# Designing a minibinder against a ketoacyl reductase

The target is a ketoacyl reductase from Eubacteriales, and the sequence used here may be just one domain of the protein. The site is a mostly helical stretch near its C-terminus, where hydrophobic side chains lie among lysines and arginines.

Target sequence: MYALVTGASAGIGMEMAKYLGTLGYDLILSARSENRLEQTRRVILGRYPDRSVHLMPADLSRREECFRLYRDASALAGDDGISFVANNAGMGVYGLFLETDLEKELDLIDLNVTSVHILSKLFLRDMVKKGRGVLLNVGSCAGFMAGPTFSSYYASKNYVVRLTEAIHEELRRAGSPVKVSCLCPGPTDTAFNRNSGVAVSGKQISAVQAAKEGVDGALRGKMIVIPGRKMPIIVTASRLMGEHLSTRINYLLQVKKAGPS

Starting binder, 86 residues: MSAEELLDRALELIADLLERIEDDDDDDDELEEDFREIIELVKELKRRGGNDDARRFARFVIFLAREFGFDFDDDFIDDLDELDRN

A model of the two together, with the target as the first chain:
Amino acid sequence: MYALVTGASAGIGMEMAKYLGTLGYDLILSARSENRLEQTRRVILGRYPDRSVHLMPADLSRREECFRLYRDASALAGDDGISFVANNAGMGVYGLFLETDLEKELDLIDLNVTSVHILSKLFLRDMVKKGRGVLLNVGSCAGFMAGPTFSSYYASKNYVVRLTEAIHEELRRAGSPVKVSCLCPGPTDTAFNRNSGVAVSGKQISAVQAAKEGVDGALRGKMIVIPGRKMPIIVTASRLMGEHLSTRINYLLQVKKAGPS
Amino acid sequence: MSAEELLDRALELIADLLERIEDDDDDDDELEEDFREIIELVKELKRRGGNDDARRFARFVIFLAREFGFDFDDDFIDDLDELDRN
Repeated sequence: MYALVTGASAGIGMEMAKYLGTLGYDLILSARSENRLEQTRRVILGRYPDRSVHLMPADLSRREECFRLYRDASALAGDDGISFVANNAGMGVYGLFLETDLEKELDLIDLNVTSVHILSKLFLRDMVKKGRGVLLNVGSCAGFMAGPTFSSYYASKNYVVRLTEAIHEELRRAGSPVKVSCLCPGPTDTAFNRNSGVAVSGKQISAVQAAKEGVDGALRGKMIVIPGRKMPIIVTASRLMGEHLSTRINYLLQVKKAGPS
Repeated sequence: MSAEELLDRALELIADLLERIEDDDDDDDELEEDFREIIELVKELKRRGGNDDARRFARFVIFLAREFGFDFDDDFIDDLDELDRN
């Protein structure tokens, strides 16, 4: 059984790949850097030397590379198909909307939205035809709210959450055994957070825990997985408050996280 | 203090509180004191004009406080509930 993980070279993607390896999956790992993917492969093969781990480097901000990843992964898996797909590749752009770089924002949309859309559509068609499979889209708690100073990122994660929820209900009504889930982590201590310029303080849920809860929830067919004990409460509470006030609070929270060190 | 200034203060306090909750700051006495201060600000906001924002914010604060184990006495909460109905 093959699992495909995008964004597999670091953070939650790397930890999902490692965890799927413990569950007996052979792996197809995709990210931009082949060298970083090789490091992930070595860790998995070091613990589970009987796994097959294939690297498929790709820049998923480019549509043609999304189609190529789908074709190459499908060809490798053959008639059995891909049993588990984790759409995890993503990026963020921090700053006031009128000050951030438009080209980076368009790259963000291509990576966080378009790649997820393409790969979800193509692999779900295959899975439904075969009558089996698991799709896990990595959203965020940001996907339930608007995020001033991180606006394009929050908007992109809203897309992923809503798309996944809709597909989950459509498949449930169709009686399909194919499972579709959205992993919605809160703040985690990863290279993504450090590279995006967001200050991270105090204890964070680990990428290991988020990956484990996400994969386990997807295998059980949960629609939404919010890792940890506190974040589901906070997300529920923010939804009760409504858009106007929750957006104001999110601005204040983001400014504090990004404020002077 | 104007109604807008009271709302801004309450929003700043709740943002500070949420950051501490995310950071797993376990000082229960400090958290309870913050919830009480926020609830008092919300009570004053509702006395001044009880709009939809103040009502939703009150419900949010009470819900969050209860989920974190803070149980305020009936008189303290009943004042807020009465203002919410008006």

The binder meets the site mainly through helix 1, the loop after it, and helix 3. Helix 1 lies against target I234, I249 and L252 and forms salt bridges with R248, K256 and K257. Helix 3 covers target I233, A237, M241 and L245. Throughout, residues numbered up to 86 are the binder's, and higher numbers are the target's.

All structures and binding effects here are computed, and would need experiments to confirm them. Each mutant is built from the baseline, meaning the best design so far, and compared with it.

## R56Q

With R56Q, predicted binding stays level. In helix 3, R56 rests against target M241, whereas the shorter, neutral glutamine only grazes M241 and G242. Arginine can pack through the hydrocarbon part of its side chain, but that contact seems to contribute little here. The starting design remains the baseline.

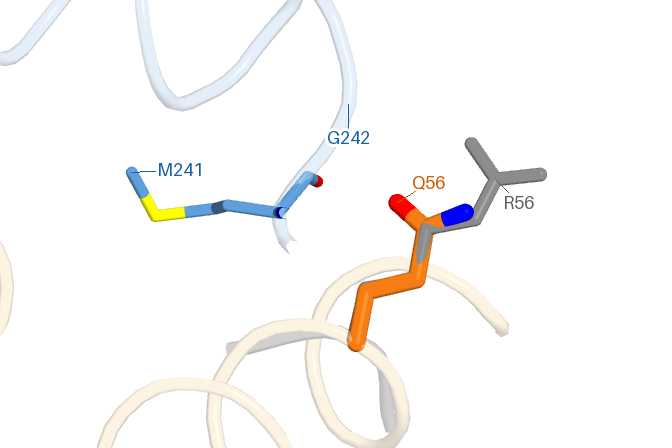
R56Q beside target M241 and G242, with the old side chain in gray, the new one in orange and target residues in blue. In every panel, a dashed line is a polar contact in that particular model; the text counts only contacts that most of the models share.

## L11M

L11M is a predicted gain for binding. On helix 1, L11 contacts target L245, R248 and I249, and methionine keeps R248 and I249 while giving up L245. Over on helix 3, binder R56 now reaches L245 and L64 meets A237. Methionine is unbranched and flexible, so it may let the two helices settle more comfortably onto the target. M11 joins the baseline.

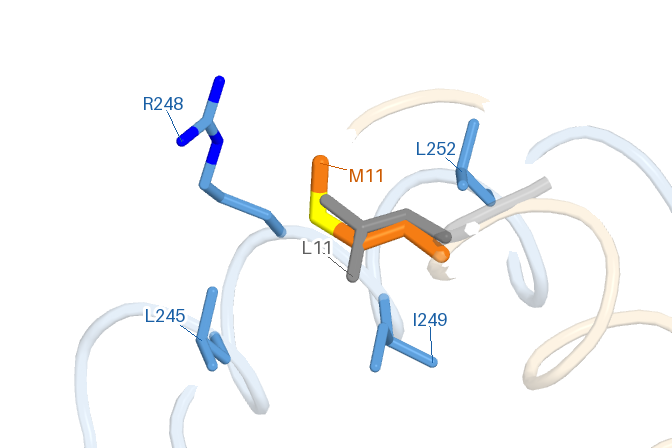
L11M with target L245, R248, I249 and L252.

## F57L

Against the baseline, F57L is predicted to make a better binder. The helix 3 phenylalanine lies against target M241 and L245, while leucine contacts only L245. Losing a contact does not explain an improvement, though a smaller hydrophobic side chain may fit this space more easily than a rigid ring. L57 is carried forward.

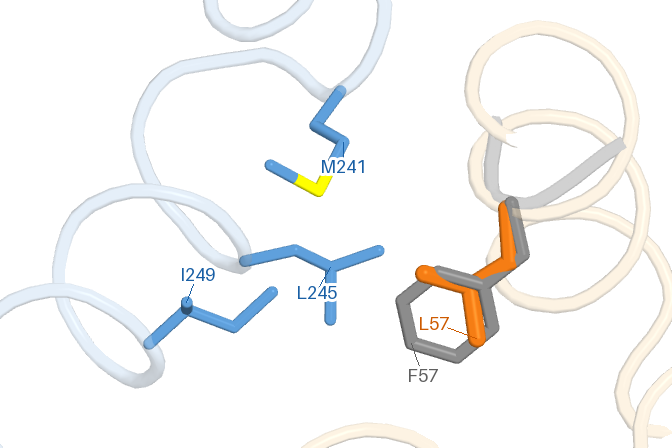
F57L with target M241, L245 and I249.

## D24V

The D24V mutant is modelled as neither stronger nor weaker than the baseline. In the loop after helix 1, D24 forms a salt bridge with target K230. Valine has no charge to offer, leaving a backbone hydrogen bond to that lysine.

Elsewhere, binder D26 pairs with target R229, L57 reaches M241 and F63 reaches I233, while the L18 contact with I234 and the E22 salt bridge with K257 disappear. These shifts may roughly cancel. D24 stays.

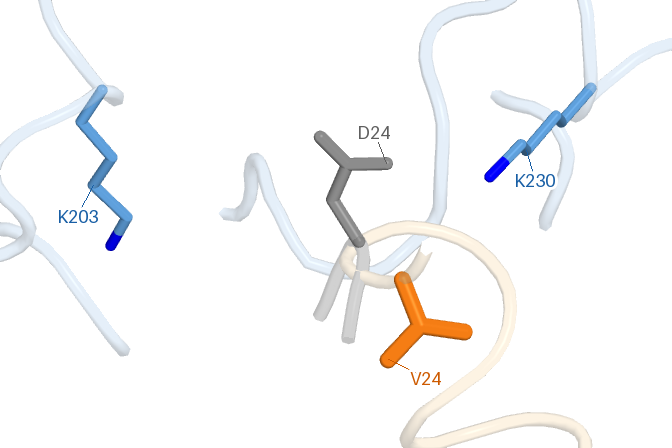
D24V near target K203 and K230.

## F68V

F68V produces looser predicted binding. The ring of F68, on helix 3, lies against target K230, whose long hydrocarbon stem offers a surface for packing. Valine makes no lasting contact with the target, and binder R56 also loses L245. The likely problem is reach, since valine is hydrophobic but much shorter. The baseline keeps F68.

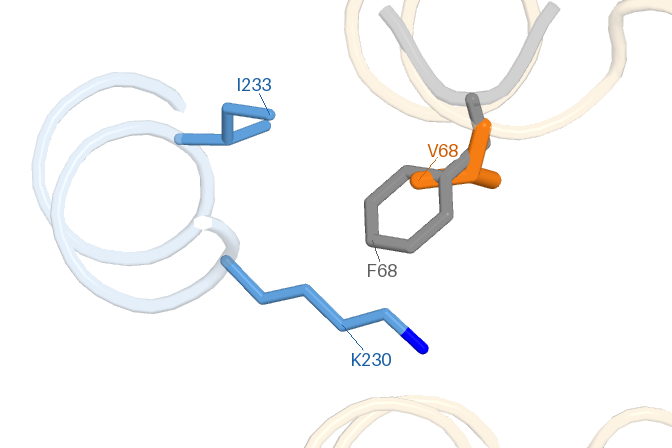
F68V with target K230 and I233.

## D24N

The binder with D24N is expected to be comparable to the baseline. Asparagine keeps the shape of aspartate without the charge, so the loop's salt bridge with target K230 becomes a hydrogen bond. N24 also bonds to the backbone of target K203, and binder D8 forms a salt bridge with R248. Together with D24V, this suggests that the charge at position 24 is dispensable. The substitution is not kept.

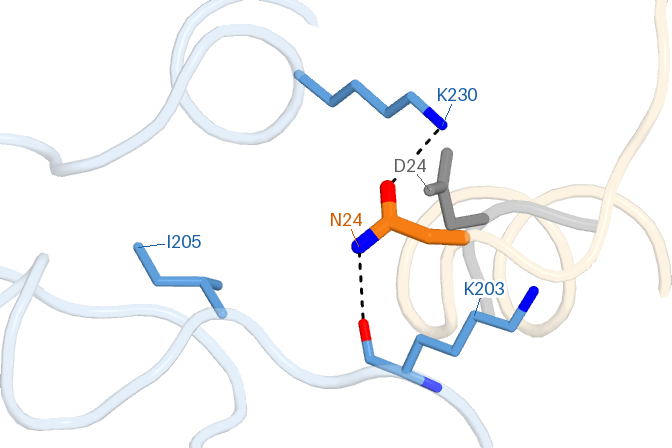
D24N among target K203, I205 and K230.

## A15W

With A15W, predicted binding drops sharply. A15 sits on helix 1 directly against target L252. The tryptophan mutant yields no reliable bound structure, so there are no new contacts to interpret. A reasonable inference is that the helix comes so close to the target here that a methyl group fits and a bulky indole cannot. A15 is retained.

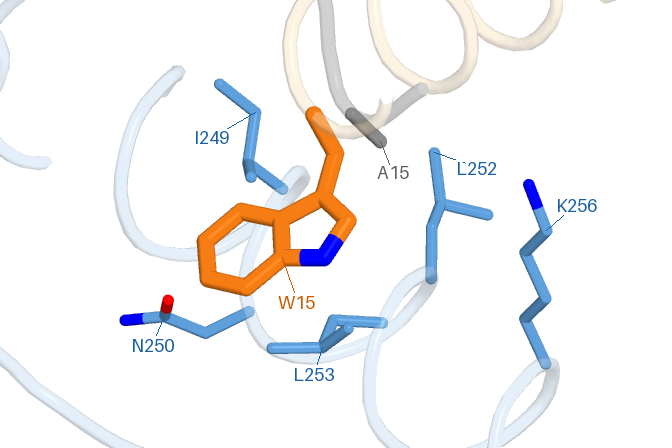
A15W with target I249, N250, L252, L253 and K256.

## L57A

L57A is a predicted loss for binding. Leucine at this helix 3 position contacts target L245, but alanine has no stable partner on the target. Binder R56 loses L245 too. M11 shifts from R248 to L245 and D8 pairs with R248, apparently without making up the difference.

Leucine thus fares better than both phenylalanine and alanine, which suggests a space suited to a medium-sized hydrophobic side chain. L57 stays.

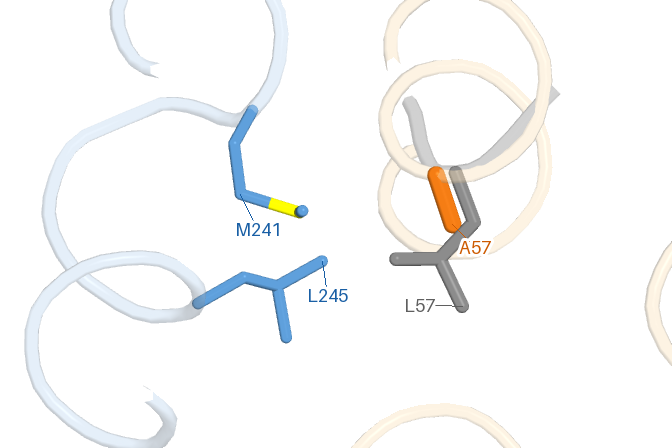
L57A beside target M241 and L245.

## L18K + D23N + L64I

Relative to the baseline, L18K + D23N + L64I is predicted to give a better binder. On helix 1, L18 lies against target I234, whereas lysine extends its amino group to hydrogen bond with S238 and N250. Nearby, D23 contacts target G202, and asparagine instead hydrogen bonds to Q204. On helix 3, L64 only brushes target I233 and A237, while isoleucine sits firmly against I234 and A237.

Binder E22 also gains contact with target M231, and F63 and F68 both reach I233. Better packing and new hydrogen bonds could each help, but the substitutions arrive together, so none can be given the credit alone. All three enter the baseline.

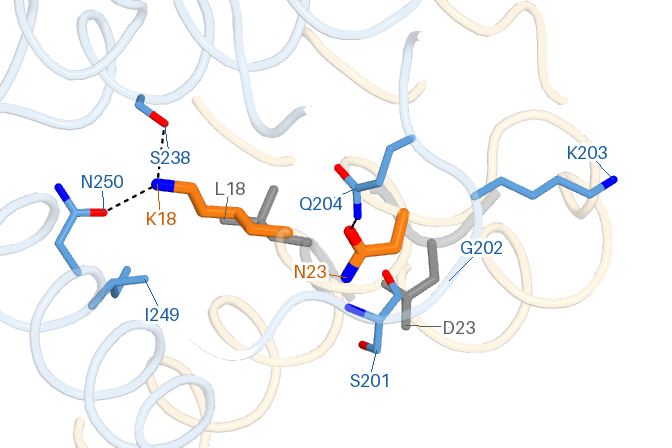
L18K + D23N with target S201, G202, K203, Q204, S238, I249 and N250.

## D24N again

Built on the current baseline, the D24N mutant is again neither stronger nor weaker in the prediction. By now the loop's D24 only skims target K203 and K230, and asparagine skims K203 alone. With so little contact to begin with, removing the charge probably has little to disturb. The baseline is unchanged.

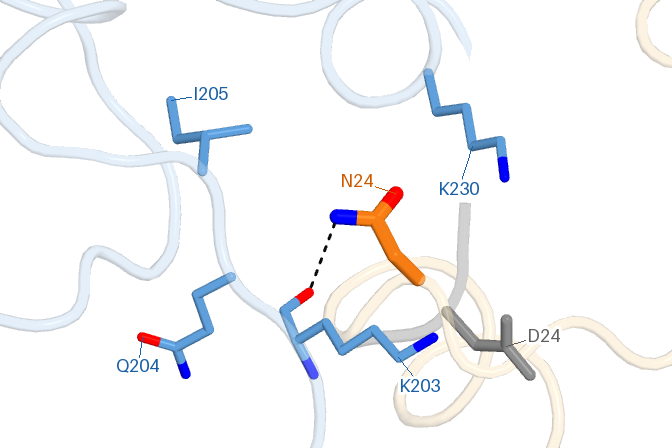
D24N near target K203, Q204, I205 and K230.

## I14T

I14T produces looser binding in the model. Both isoleucine and threonine at this helix 1 position contact target I249, but threonine is smaller and brings a hydroxyl group to a hydrophobic partner.

Binder M11 gains L245 and K18 gains L253, while R56 loses L245, I64 loses I234, and the E22 salt bridge with K257 breaks. A poorer fit at I249 may therefore unsettle both helices. I14 is retained.

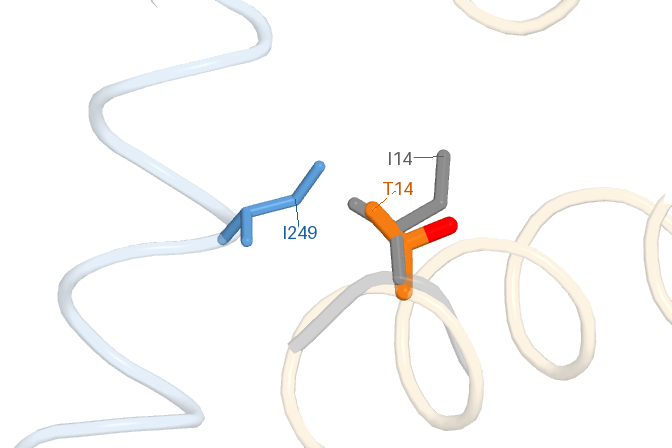
I14T against target I249.

## D25E + I64L + F68Y

The binder with D25E + I64L + F68Y is predicted to be comparable to the baseline. In the loop, D25 makes a backbone hydrogen bond to target K230, whereas glutamate only brushes G202 and K203. On helix 3, leucine at 64 keeps I234 but loses A237. Tyrosine at 68 just grazes K230, where phenylalanine lies against both K230 and I233.

Binder I14 gains M241 and K18 gains L253, while A15 loses L253. These conservative substitutions seem tolerated as a set, although their separate effects could offset one another. None is carried forward.

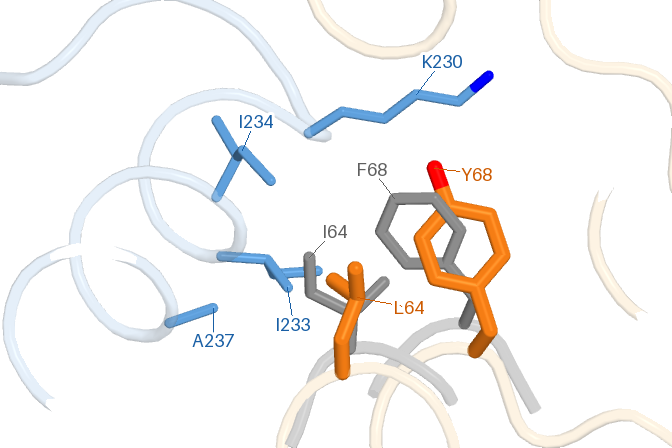
I64L + F68Y with target K230, I233, I234 and A237.

## K18I

With K18I, computed binding holds steady. The helix 1 lysine's hydrogen bonds to target S238 and N250 give way to hydrophobic contact with I234, much like that of the original leucine. Position 18 appears able to use either the polar or the nonpolar surface beside it. This also cautions against crediting the earlier triple mutant's gain to the lysine's hydrogen bonds. K18 remains in the baseline.

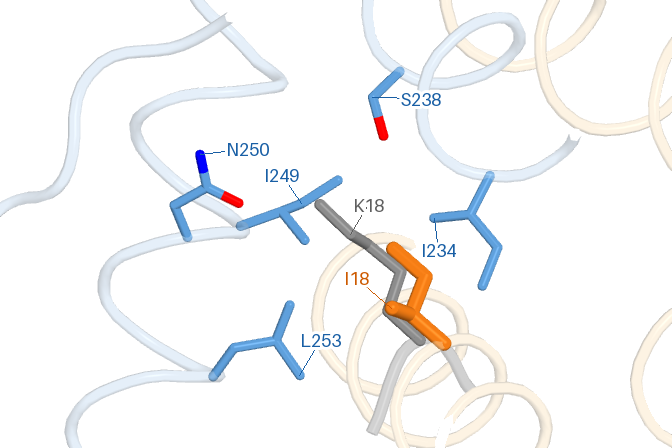
K18I among target I234, S238, I249, N250 and L253.

## D26P

D26P makes no real difference to predicted binding. Aspartate and proline at this loop position both make only glancing contact with target K230. Binder D25 forms a salt bridge with that lysine, while I14 gains M241 and K18 gains L253. Proline restricts the backbone, but the loop seems to accommodate it, perhaps helped by neighbouring acidic residues that can pair with K230. D26 stays.

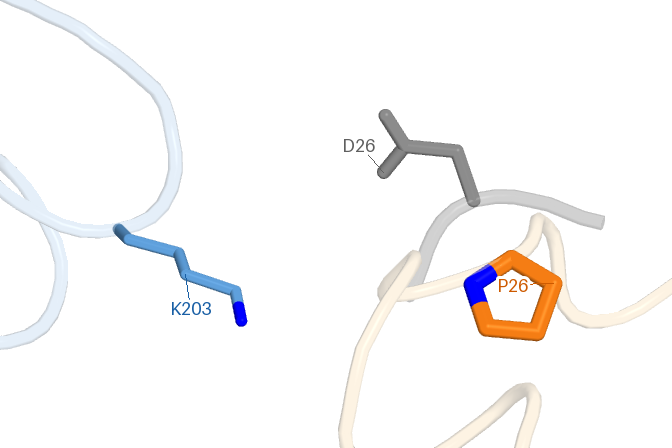
D26P near target K203.

## E19L

Against the baseline, E19L is predicted to yield a better binder. On helix 1, E19 contacts target L253 and forms a salt bridge with K256. Leucine gives up both and lies against K257, presumably along its hydrocarbon stem.

Binder E12 takes over the salt bridge with K256, A15 gains contact with K256, and K18 reaches L253. The gain may come from adding nonpolar packing while another residue supplies the charge pairing. L19 joins the baseline.

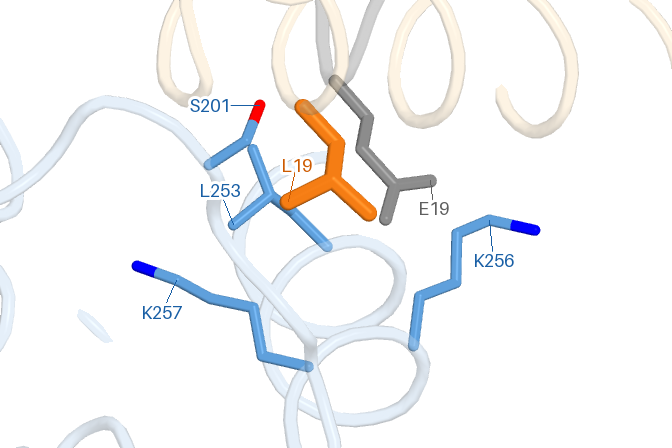
E19L with target S201, L253, K256 and K257.

## E12N

The E12N mutant is predicted to bind neither more nor less strongly than the baseline. On helix 1, E12 lies against target K256 and forms a salt bridge with it, whereas the shorter asparagine offers a hydrogen bond. A neutral polar partner seems sufficient, possibly because binder D16 also pairs with K256 in the baseline. E12 is retained.

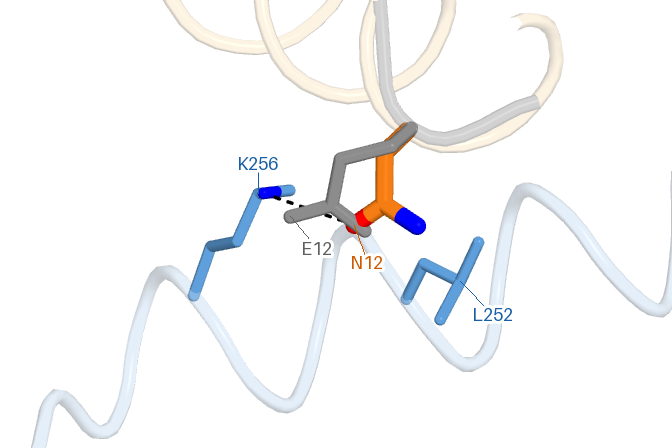
E12N beside target L252 and K256.

## The final design

The best design carries L11M + L18K + E19L + D23N + F57L + L64I. Its predicted binding is far better than that of the starting design, and its interface is modelled with confidence.

Final binder: MSAEELLDRAMELIADLKLRIENDDDDDDELEEDFREIIELVKELKRRGGNDDARRLARFVIFIAREFGFDFDDDFIDDLDELDRN

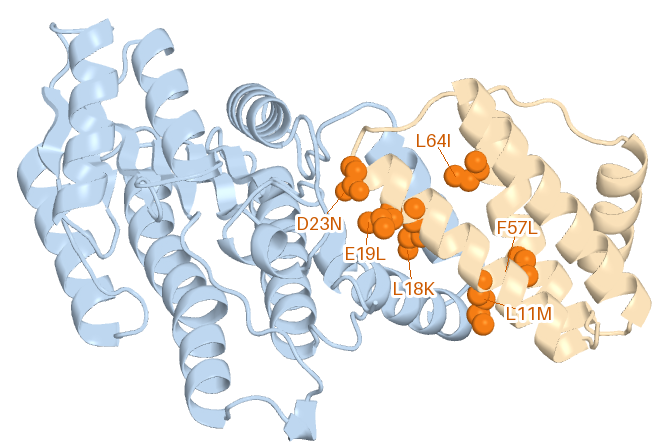
The final complex, with the target in pale blue, the binder in pale orange and side chains that differ from the start as orange spheres.

## What this target wants from a binder

The predictions favor hydrophobic side chains sized to their spaces. On helix 1, that means flexible M11 against target R248 and I249, nonpolar I14 against I249, small A15 beside L252, L253 and K256, and L19 along K257. Position 18 accepts either lysine reaching S238 and N250 or isoleucine against I234.

On helix 3, they favor medium-sized L57 against target L245 and a large ring at 68, where phenylalanine reaches K230 and I233. Binder F60, F63 and I64 cover the patch around I234 and A237, although F60 and F63 are never substituted and position 64 never changes alone.

Acidic binder residues complement target K230, K256 and K257, but the individual charges tested at positions 12, 24 and 26 appear dispensable, as does the arginine at 56. The changes to avoid, on these predictions, are a small polar residue at 14, side chains too short to reach the target at 57 or 68, and above all a bulky residue such as tryptophan at 15.